The binder covers a surface built around one helix of the target, phosphinothricin acetyltransferase from Acetanaerobacterium elongatum, together with nearby loops and the edge of a second helix. The binder is an 88-residue helical minibinder. All structures and binding effects described here are predicted by computation, and none has been measured in a laboratory.

Target sequence: MRNDNKAPSQSAKHLLMKAVTIMNIREVGIADIPELTRIYNEGVEDRIATYLTQPQTESTRLAWFLMLPARCKVLAAFDETGRMAGWASLNPVKHSAAPHVFDHISNISVYVARESRGKGIGLALLHALDKTARAQGFTRLELDVFDFNTAAIRLYEKAGFTVAGTYHNRAVYEGKPSNVVFMEKSL

Starting binder sequence: MKMTDERIEEGAEAIAKIFEGDTEFALEFLKYLEGLSDSEEARAELFSKAAKKLEEKGLDTEPVEEVYENFKNPEVVKAAAEAAKRLV

Structure prediction before any mutation:
């Protein structure tokens, strides 16, 4: 029932979220590390991973997963065949010298398999990550992305992130200093 | 397989290095998973020693405690050990 007098954009947004929730989104377990690693490395190869230029091993991804704090959940979306279509993670933001000043913040990562891109998977993962982050007590999400990754920036804007700033020449990528855009969202 | 005192100390050092910023030691830590899956006492001692090493350097120990929550479940550790063996 219901439909207020507002533009149908809110209704379209709701329908888009329903279409994406047909995809099964759940927490990643250890058995998922091989597919998670494959998708991570597709991002590295396609130059959409923020800093890495070399693929990582399943051992490296397993070790990373095991060392995540319990509140830093990792979610994955699965298609109708049961194959992983993408994944997203909450990552800690800490400094050893100032250990608690960032406890309310998670830095996030999102990866979508090549064959699943352009199908709303990234947005669905970001919406699921919002709910999970709130449940874990985070009040703020942050991310960093190369300025040339305009598709990712548009995705994050659709998910409610805004640009906080740009660090010029912050990262050397393939021998060239590159700009890093920082984006933020209050939960 | 039983964790010797020396292996517990080595594993605790690897964890401490991770939280000091040397994240490559996460791979080193994988070597200890099989020994940890059999003993709740070894898991508790290893993470306690890691926290102590950070405390001695004036660093926050909470990150180690947050990760240790994952390792209180022996089924999680057993699954991780099995996965690590396949990756050799």
């Amino acid at each position: 029932m219901r439909n207020d007098n507002k533009a149908p954009s809110q209704s379209a947004k709701h329908l888009l979220m329903k279409a994406v929730t047909i995809m099964n989104i759940r927490e990643v377990g250890i058995a998922d590390i091989p597919e998670l690693t494959r998708i991570y490395n597709e991002g590295v190869e396609d130059r959409i991973a923020t800093y890495l230029t070399q693929p990582q091993t399943e051992s490296t991804r397993l070790a990373w997963f095991l060392m995540l704090p319990a509140r830093c959940k990792v979610l994955a979306a699965f298609d109708e065949t049961g194959r992983m279509a993408g994944w997203a993670s909450l990552n800690p933001v800490k400094h050893s010298a100032a250990p608690h000043v960032f406890d309310h913040i998670s830095n996030i990562s999102v990866y979508v398999a090549r064959e699943s891109r352009g199908k709303g998977i990234g947005l669905a993962l970001l919406h699921a990550l919002d709910k999970t982050a709130r449940a874990q007590g985070f009040t703020r999400l942050e991310l960093d992305v190369f300025d040339f990754n305009t598709a990712a920036i548009r995705l994050y804007e659709k998910a409610g992130f805004t640009v906080a700033g740009t660090y010029h020449n912050r990262a050397v990528y393939e021998g060239k200093p590159s700009n890093v855009v920082f984006m933020e969202k209050s939960l | 397989m039983k964790m010797t005192d020396e292996r517990i100390e080595e594993g605790a050092e690897a964890i401490a290095k991770i939280f000091e910023g040397d994240t490559e030691f996460a791979l080193e830590f994988l070597k200890y998973l099989e020994g940890l899956s059999d003993s709740e006492e070894a898991r508790a001692e290893l993470f306690s020693k890691a926290a102590k090493k950070l405390e001695e350097k004036g660093l926050d120990t909470e990150p180690v405690e947050e990760v240790y929550e994952n390792f209180k479940n022996p089924e999680v550790v057993k699954a991780a050990a099995e996965a690590a063996k396949r990756l050799v």

At the start, binder I18, F29, V67 and F71 gather around target M67, while binder L30 and L87 lie against target S59 and L62. Every swap is made in the binder and compared with the running best, initially the starting design.

Trial 1 is N70Y. Binder N70, in helix 4, hydrogen-bonds to the backbone of target L68 and rests against target A70. With N70Y, the binder is predicted to bind the target far less tightly. No reliable bound arrangement emerges, and the swap is dropped. A tyrosine ring probably cannot reproduce the short amide's bond to the backbone, and may crowd the loop.

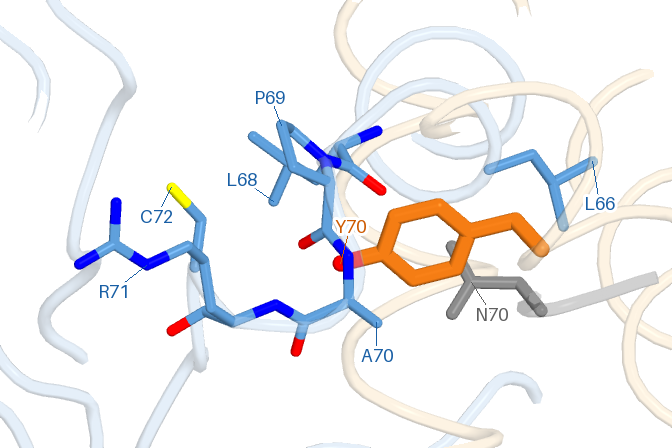
N70Y overlaid on the earlier pose near target L68, P69 and A70, with the old side chain gray, the new one orange and target residues blue. Here and below, any dashes link polar atoms that lie close in one sampled model; the text goes by what most predictions agree on, which may be fewer bonds.

Trial 2 is L27V+L59Y. Binder L27, in helix 2, touches target S59, and binder L59, in a loop, touches target S96. With both in place, the target is predicted to be engaged better than by the running best, and the pair is carried forward. V27 lies against target T60, Y59 makes no persistent contact, and binder N70 gains a hydrogen bond to the backbone of target L66. The shorter valine may let the helices settle together, but neither swap can be credited alone.

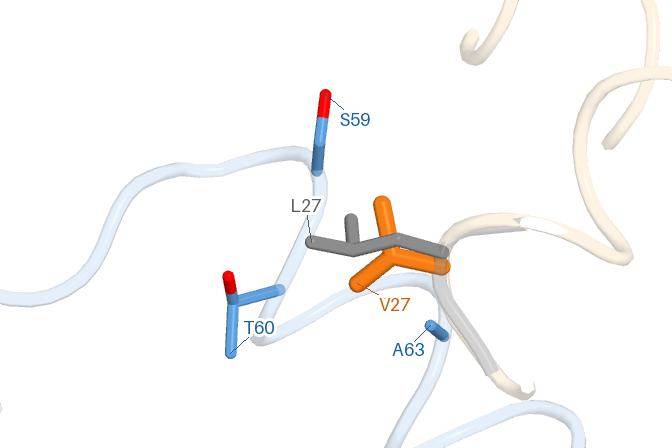
L27V beside target S59, T60 and A63.

Trial 3 is A26T+A84L. Binder A26, in helix 2, meets target A63, and binder A84, in helix 5, grazes target L62. When these go into the binder, predicted affinity falls steeply. The complex cannot be modelled with confidence, and both are discarded. Each enlarges an alanine facing the target helix, so crowding at either site is plausible.

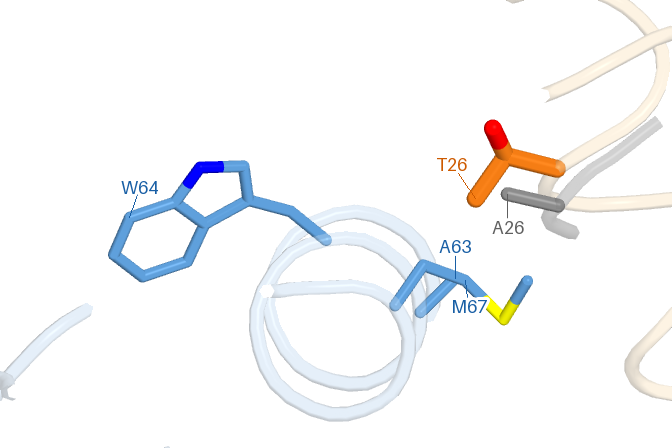
A26T beside target A63, W64 and M67.

Trial 4 is D60H+E66W. Binder D60, in a loop, touches target P99 and hydrogen-bonds to target H100. Binder E66, in helix 4, lies on target P69 and shares a backbone hydrogen bond with target A70. This variant probably binds the target much worse, and is not kept. Its placement is too uncertain to assign contacts. Two acids give way to rings near the target's lysine- and histidine-bearing loop, so either lost charge or added bulk could be responsible.

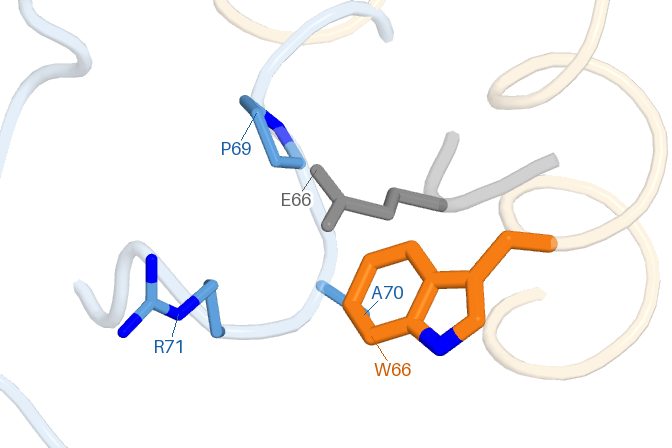
E66W overlaid on the earlier pose beside target P69, A70 and R71.

Trial 5 is L87M. Binder L87, in the C-terminal tail, contacts target E58 and L62. Applied to this binder, L87M is predicted to be beneficial for binding, and it joins the running best. M87 keeps those contacts, reaches target I33, P34 and S59, and hydrogen-bonds to S59 through its backbone. The longer, unbranched side chain seems able to extend toward the neighboring helix and cover nonpolar surface that leucine misses.

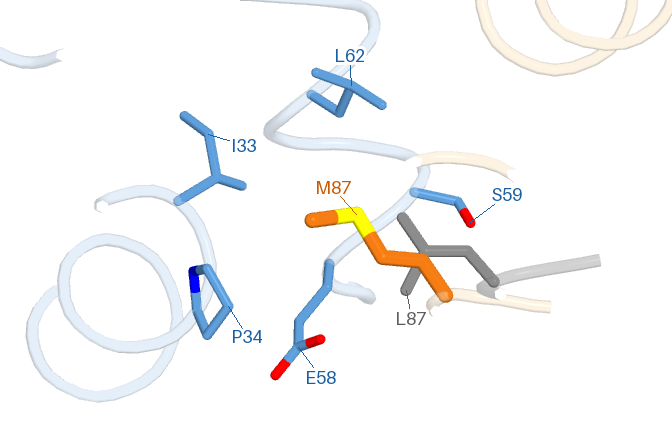
L87M among target I33, P34, E58, S59 and L62.

Trial 6 is A79V. Binder A79, in helix 5, only brushes target I30. In the model, this swap leaves affinity about unchanged, so alanine stays. V79 does pack against target I30, and the backbone of binder V88 gains hydrogen bonds to target T57, E58 and S59, while binder V27 loses a contact with target S59. The gains and the loss may offset each other, though the contacts alone do not explain the level result.

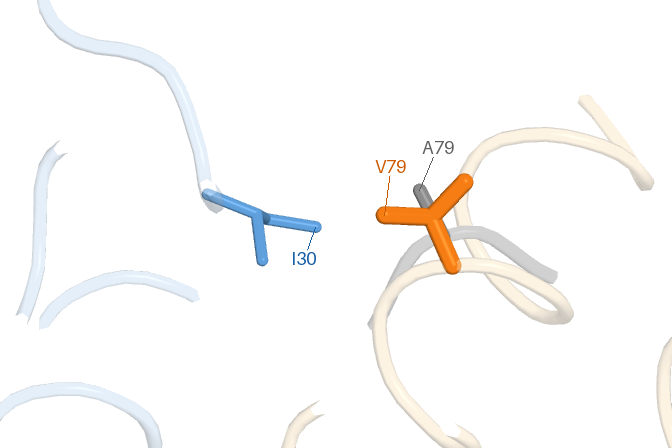
A79V beside target I30.

Trial 7 is E69H+A79D. Binder E69, in helix 4, has only a glancing contact with target A70, as binder A79 does with target I30. With E69H+A79D, the binder is expected to bind far less tightly. It finds no dependable position on the target, and the pair is dropped. A charge beside the nonpolar I30 could be costly where valine is tolerated, although the histidine may also contribute.

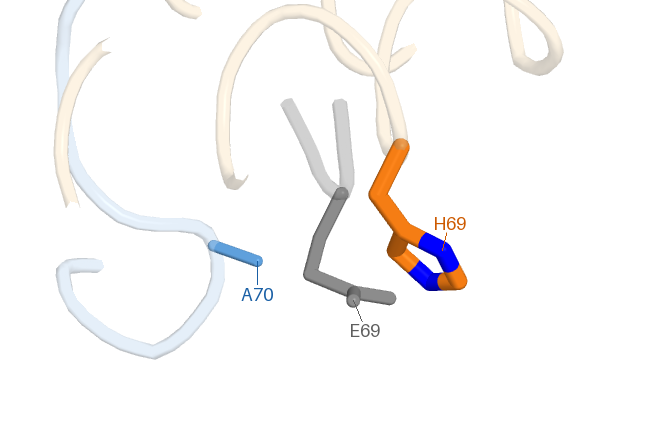
E69H overlaid on the earlier pose beside target A70.

Trial 8 is F29L+F71Y. Binder F29, in helix 2, and F71, in helix 4, both press on target M67. With these in place, the target is predicted to be engaged much worse than by the running best. No trustworthy complex results, and both phenylalanines stay. Aromatic rings pack well around methionine, and either removing a ring or adding a hydroxyl could spoil this nonpolar pocket.

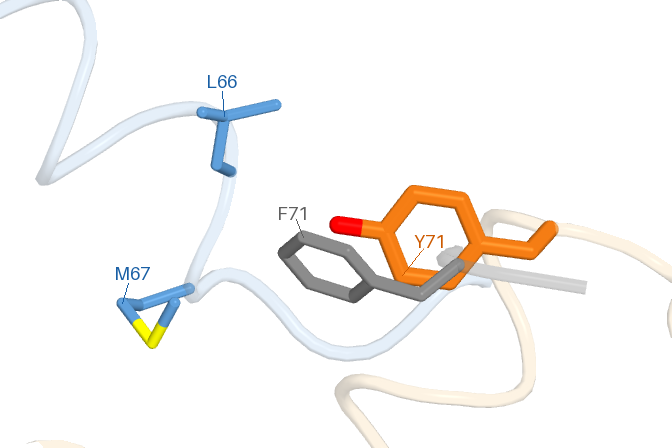
F71Y overlaid on the earlier pose beside target L66 and M67.

Trial 9 is L33F. Binder L33, in helix 2, lightly touches target L66. When phenylalanine goes in, computed affinity falls sharply. The binding geometry becomes uncertain, and leucine is retained. So faint a contact explains little, but the rigid ring may not fit between the target and the binder's own helices.

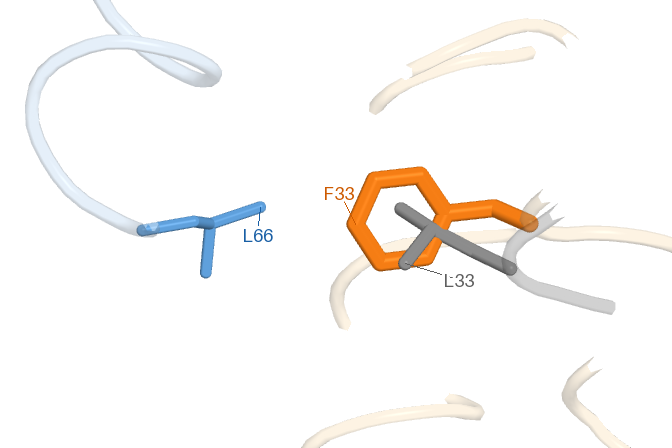
L33F beside target L66.

Trial 10 is A80L. Binder A80, in helix 5, sits against target L66. The A80L variant is predicted to bind far worse, and is discarded. It yields no credible bound structure. Since a methyl group already reaches the target here, leucine probably holds the two surfaces apart.

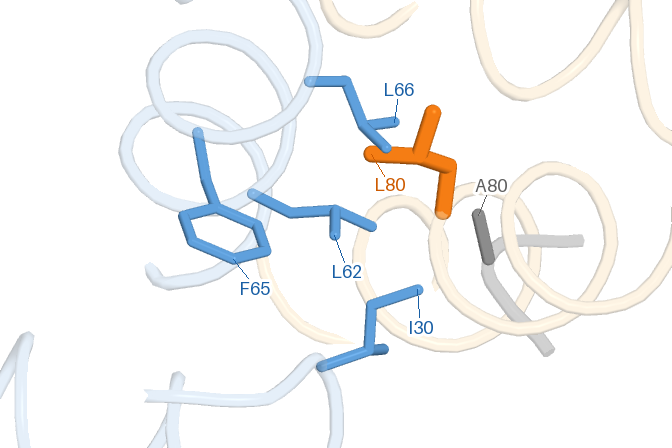
A80L overlaid on the earlier pose among target I30, L62, F65 and L66.

Trial 11 is E62I+E69V. In binder helix 4, E62 lies against target H100 and hydrogen-bonds to it, while E69 skims target A70. This pair is predicted to be severely detrimental to binding. The binder cannot be placed reliably, and neither swap is kept. Both put nonpolar, beta-branched residues where glutamates stood, which may weaken the helix or suit this polar edge poorly.

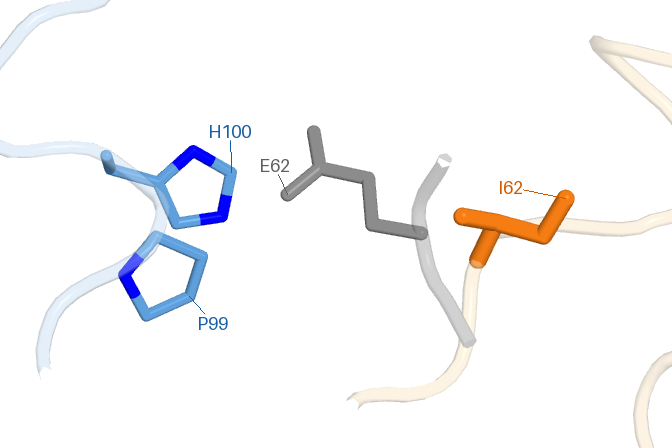
E62I overlaid on the earlier pose beside target P99 and H100.

Trial 12 is V27E+E66D. Binder V27 now touches target S59 and T60. Binder E66 rests on target P69 and forms a salt bridge with target K94, close to the like charge of target D103. Together the swaps lower predicted affinity, and are set aside. E27 still touches S59 and hydrogen-bonds to T60, and binder D60 gains a hydrogen bond to target H100. D66 keeps P69 and is no longer close to D103, but lacks the salt bridge. The shorter acid may fall short of K94, or the charge at binder position 27 may cost more than its hydrogen bond returns.

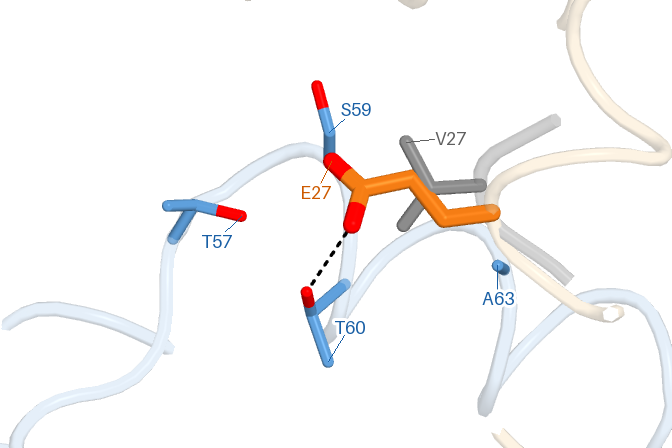
V27E beside target T57, S59, T60 and A63.

Trial 13 is N70F+V76L. Binder N70 hydrogen-bonds to the backbone of target L66 and L68 and touches target A70. Binder V76, in helix 5, is marginally in contact with target I30. With N70F+V76L, the modelled binder holds the target far less tightly. No convincing arrangement is found, and both are dropped. The result echoes N70Y, suggesting again that a ring cannot replace this amide, though V76L may share the cost.

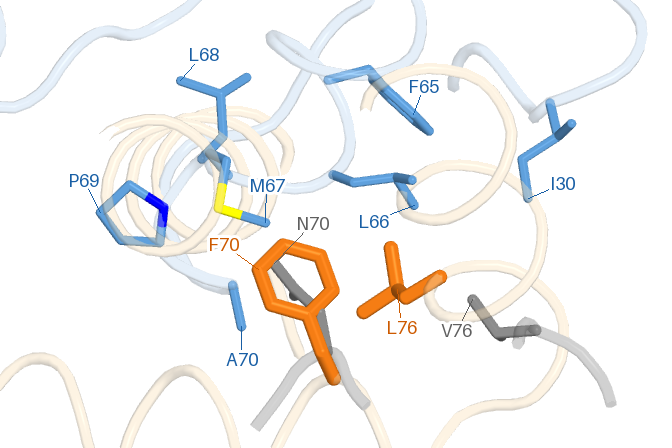
N70F+V76L overlaid on the earlier pose near target I30, L66, L68 and A70.

Trial 14 is E62S+V88K. Binder E62 contacts and hydrogen-bonds to target H100, and the terminal binder V88 just reaches target S59. With these in place, the target is predicted to be engaged better than by the running best, and both are carried forward. S62 only grazes target K94 and H100, while the backbone of K88 hydrogen-bonds to target S59. A better anchored tail may help, as may a less negative binder near target E58 and D103, but the two swaps are not tested separately. The bond from binder E62 appears dispensable in this combination.

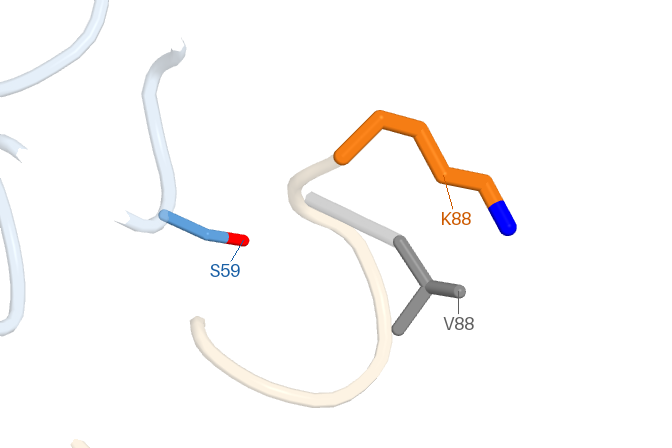
V88K beside target S59.

Trial 15 is F71V. Binder F71 spans target L66 and M67. When valine replaces it, predicted affinity falls a long way. The complex loses any well-defined arrangement, and phenylalanine stays. Valine is probably too small to cover both target residues, leaving a gap at the center of the interface.

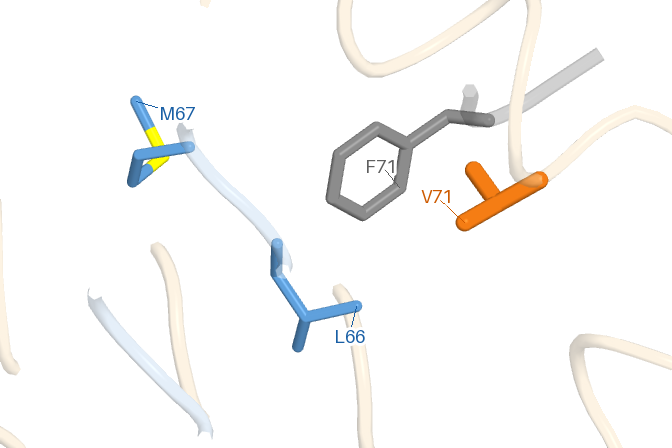
F71V beside target L66 and M67.

The overall best design comes from trial 14 and carries L27V+L59Y+E62S+L87M+V88K. It is predicted to bind far better than the starting design, with a confidently modelled interface.

Final binder sequence: MKMTDERIEEGAEAIAKIFEGDTEFAVEFLKYLEGLSDSEEARAELFSKAAKKLEEKGYDTSPVEEVYENFKNPEVVKAAAEAAKRMK

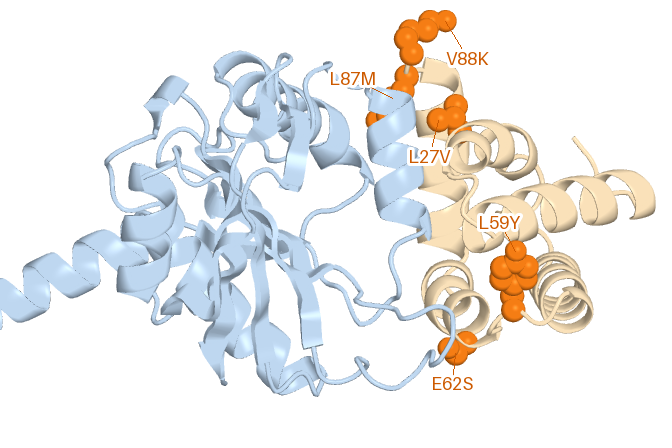
The final complex, with the target pale blue, the binder pale orange and side chains that differ from the start as orange spheres.

The predictions favor a closely fitted nonpolar center, with binder I18, F19, F29, V67 and F71 around target M67, and binder L30 on target S59, L62 and A63. Against target L66 they favor phenylalanine at binder position 71, alanine at 80 and leucine at 33, each supported by a single swap. At the end of the target helix, they favor the small amide of binder N70 bonding to the backbone of target L66 and L68. At the helix's other end, they favor a flexible methionine at binder position 87 reaching target I33 and P34, with the tail's backbone bonded to target S59. Paired swaps give weaker support for binder V27 against target T60, binder E66 reaching target K94, and a small polar residue at binder position 62.

The predictions disfavor rings at binder positions 33 and 70, added bulk at 80 and a small side chain at 71. Less certainly, they disfavor enlarging binder A26 or A84 and placing a charge beside target I30. Extra contacts alone do not assure a predicted gain on this surface.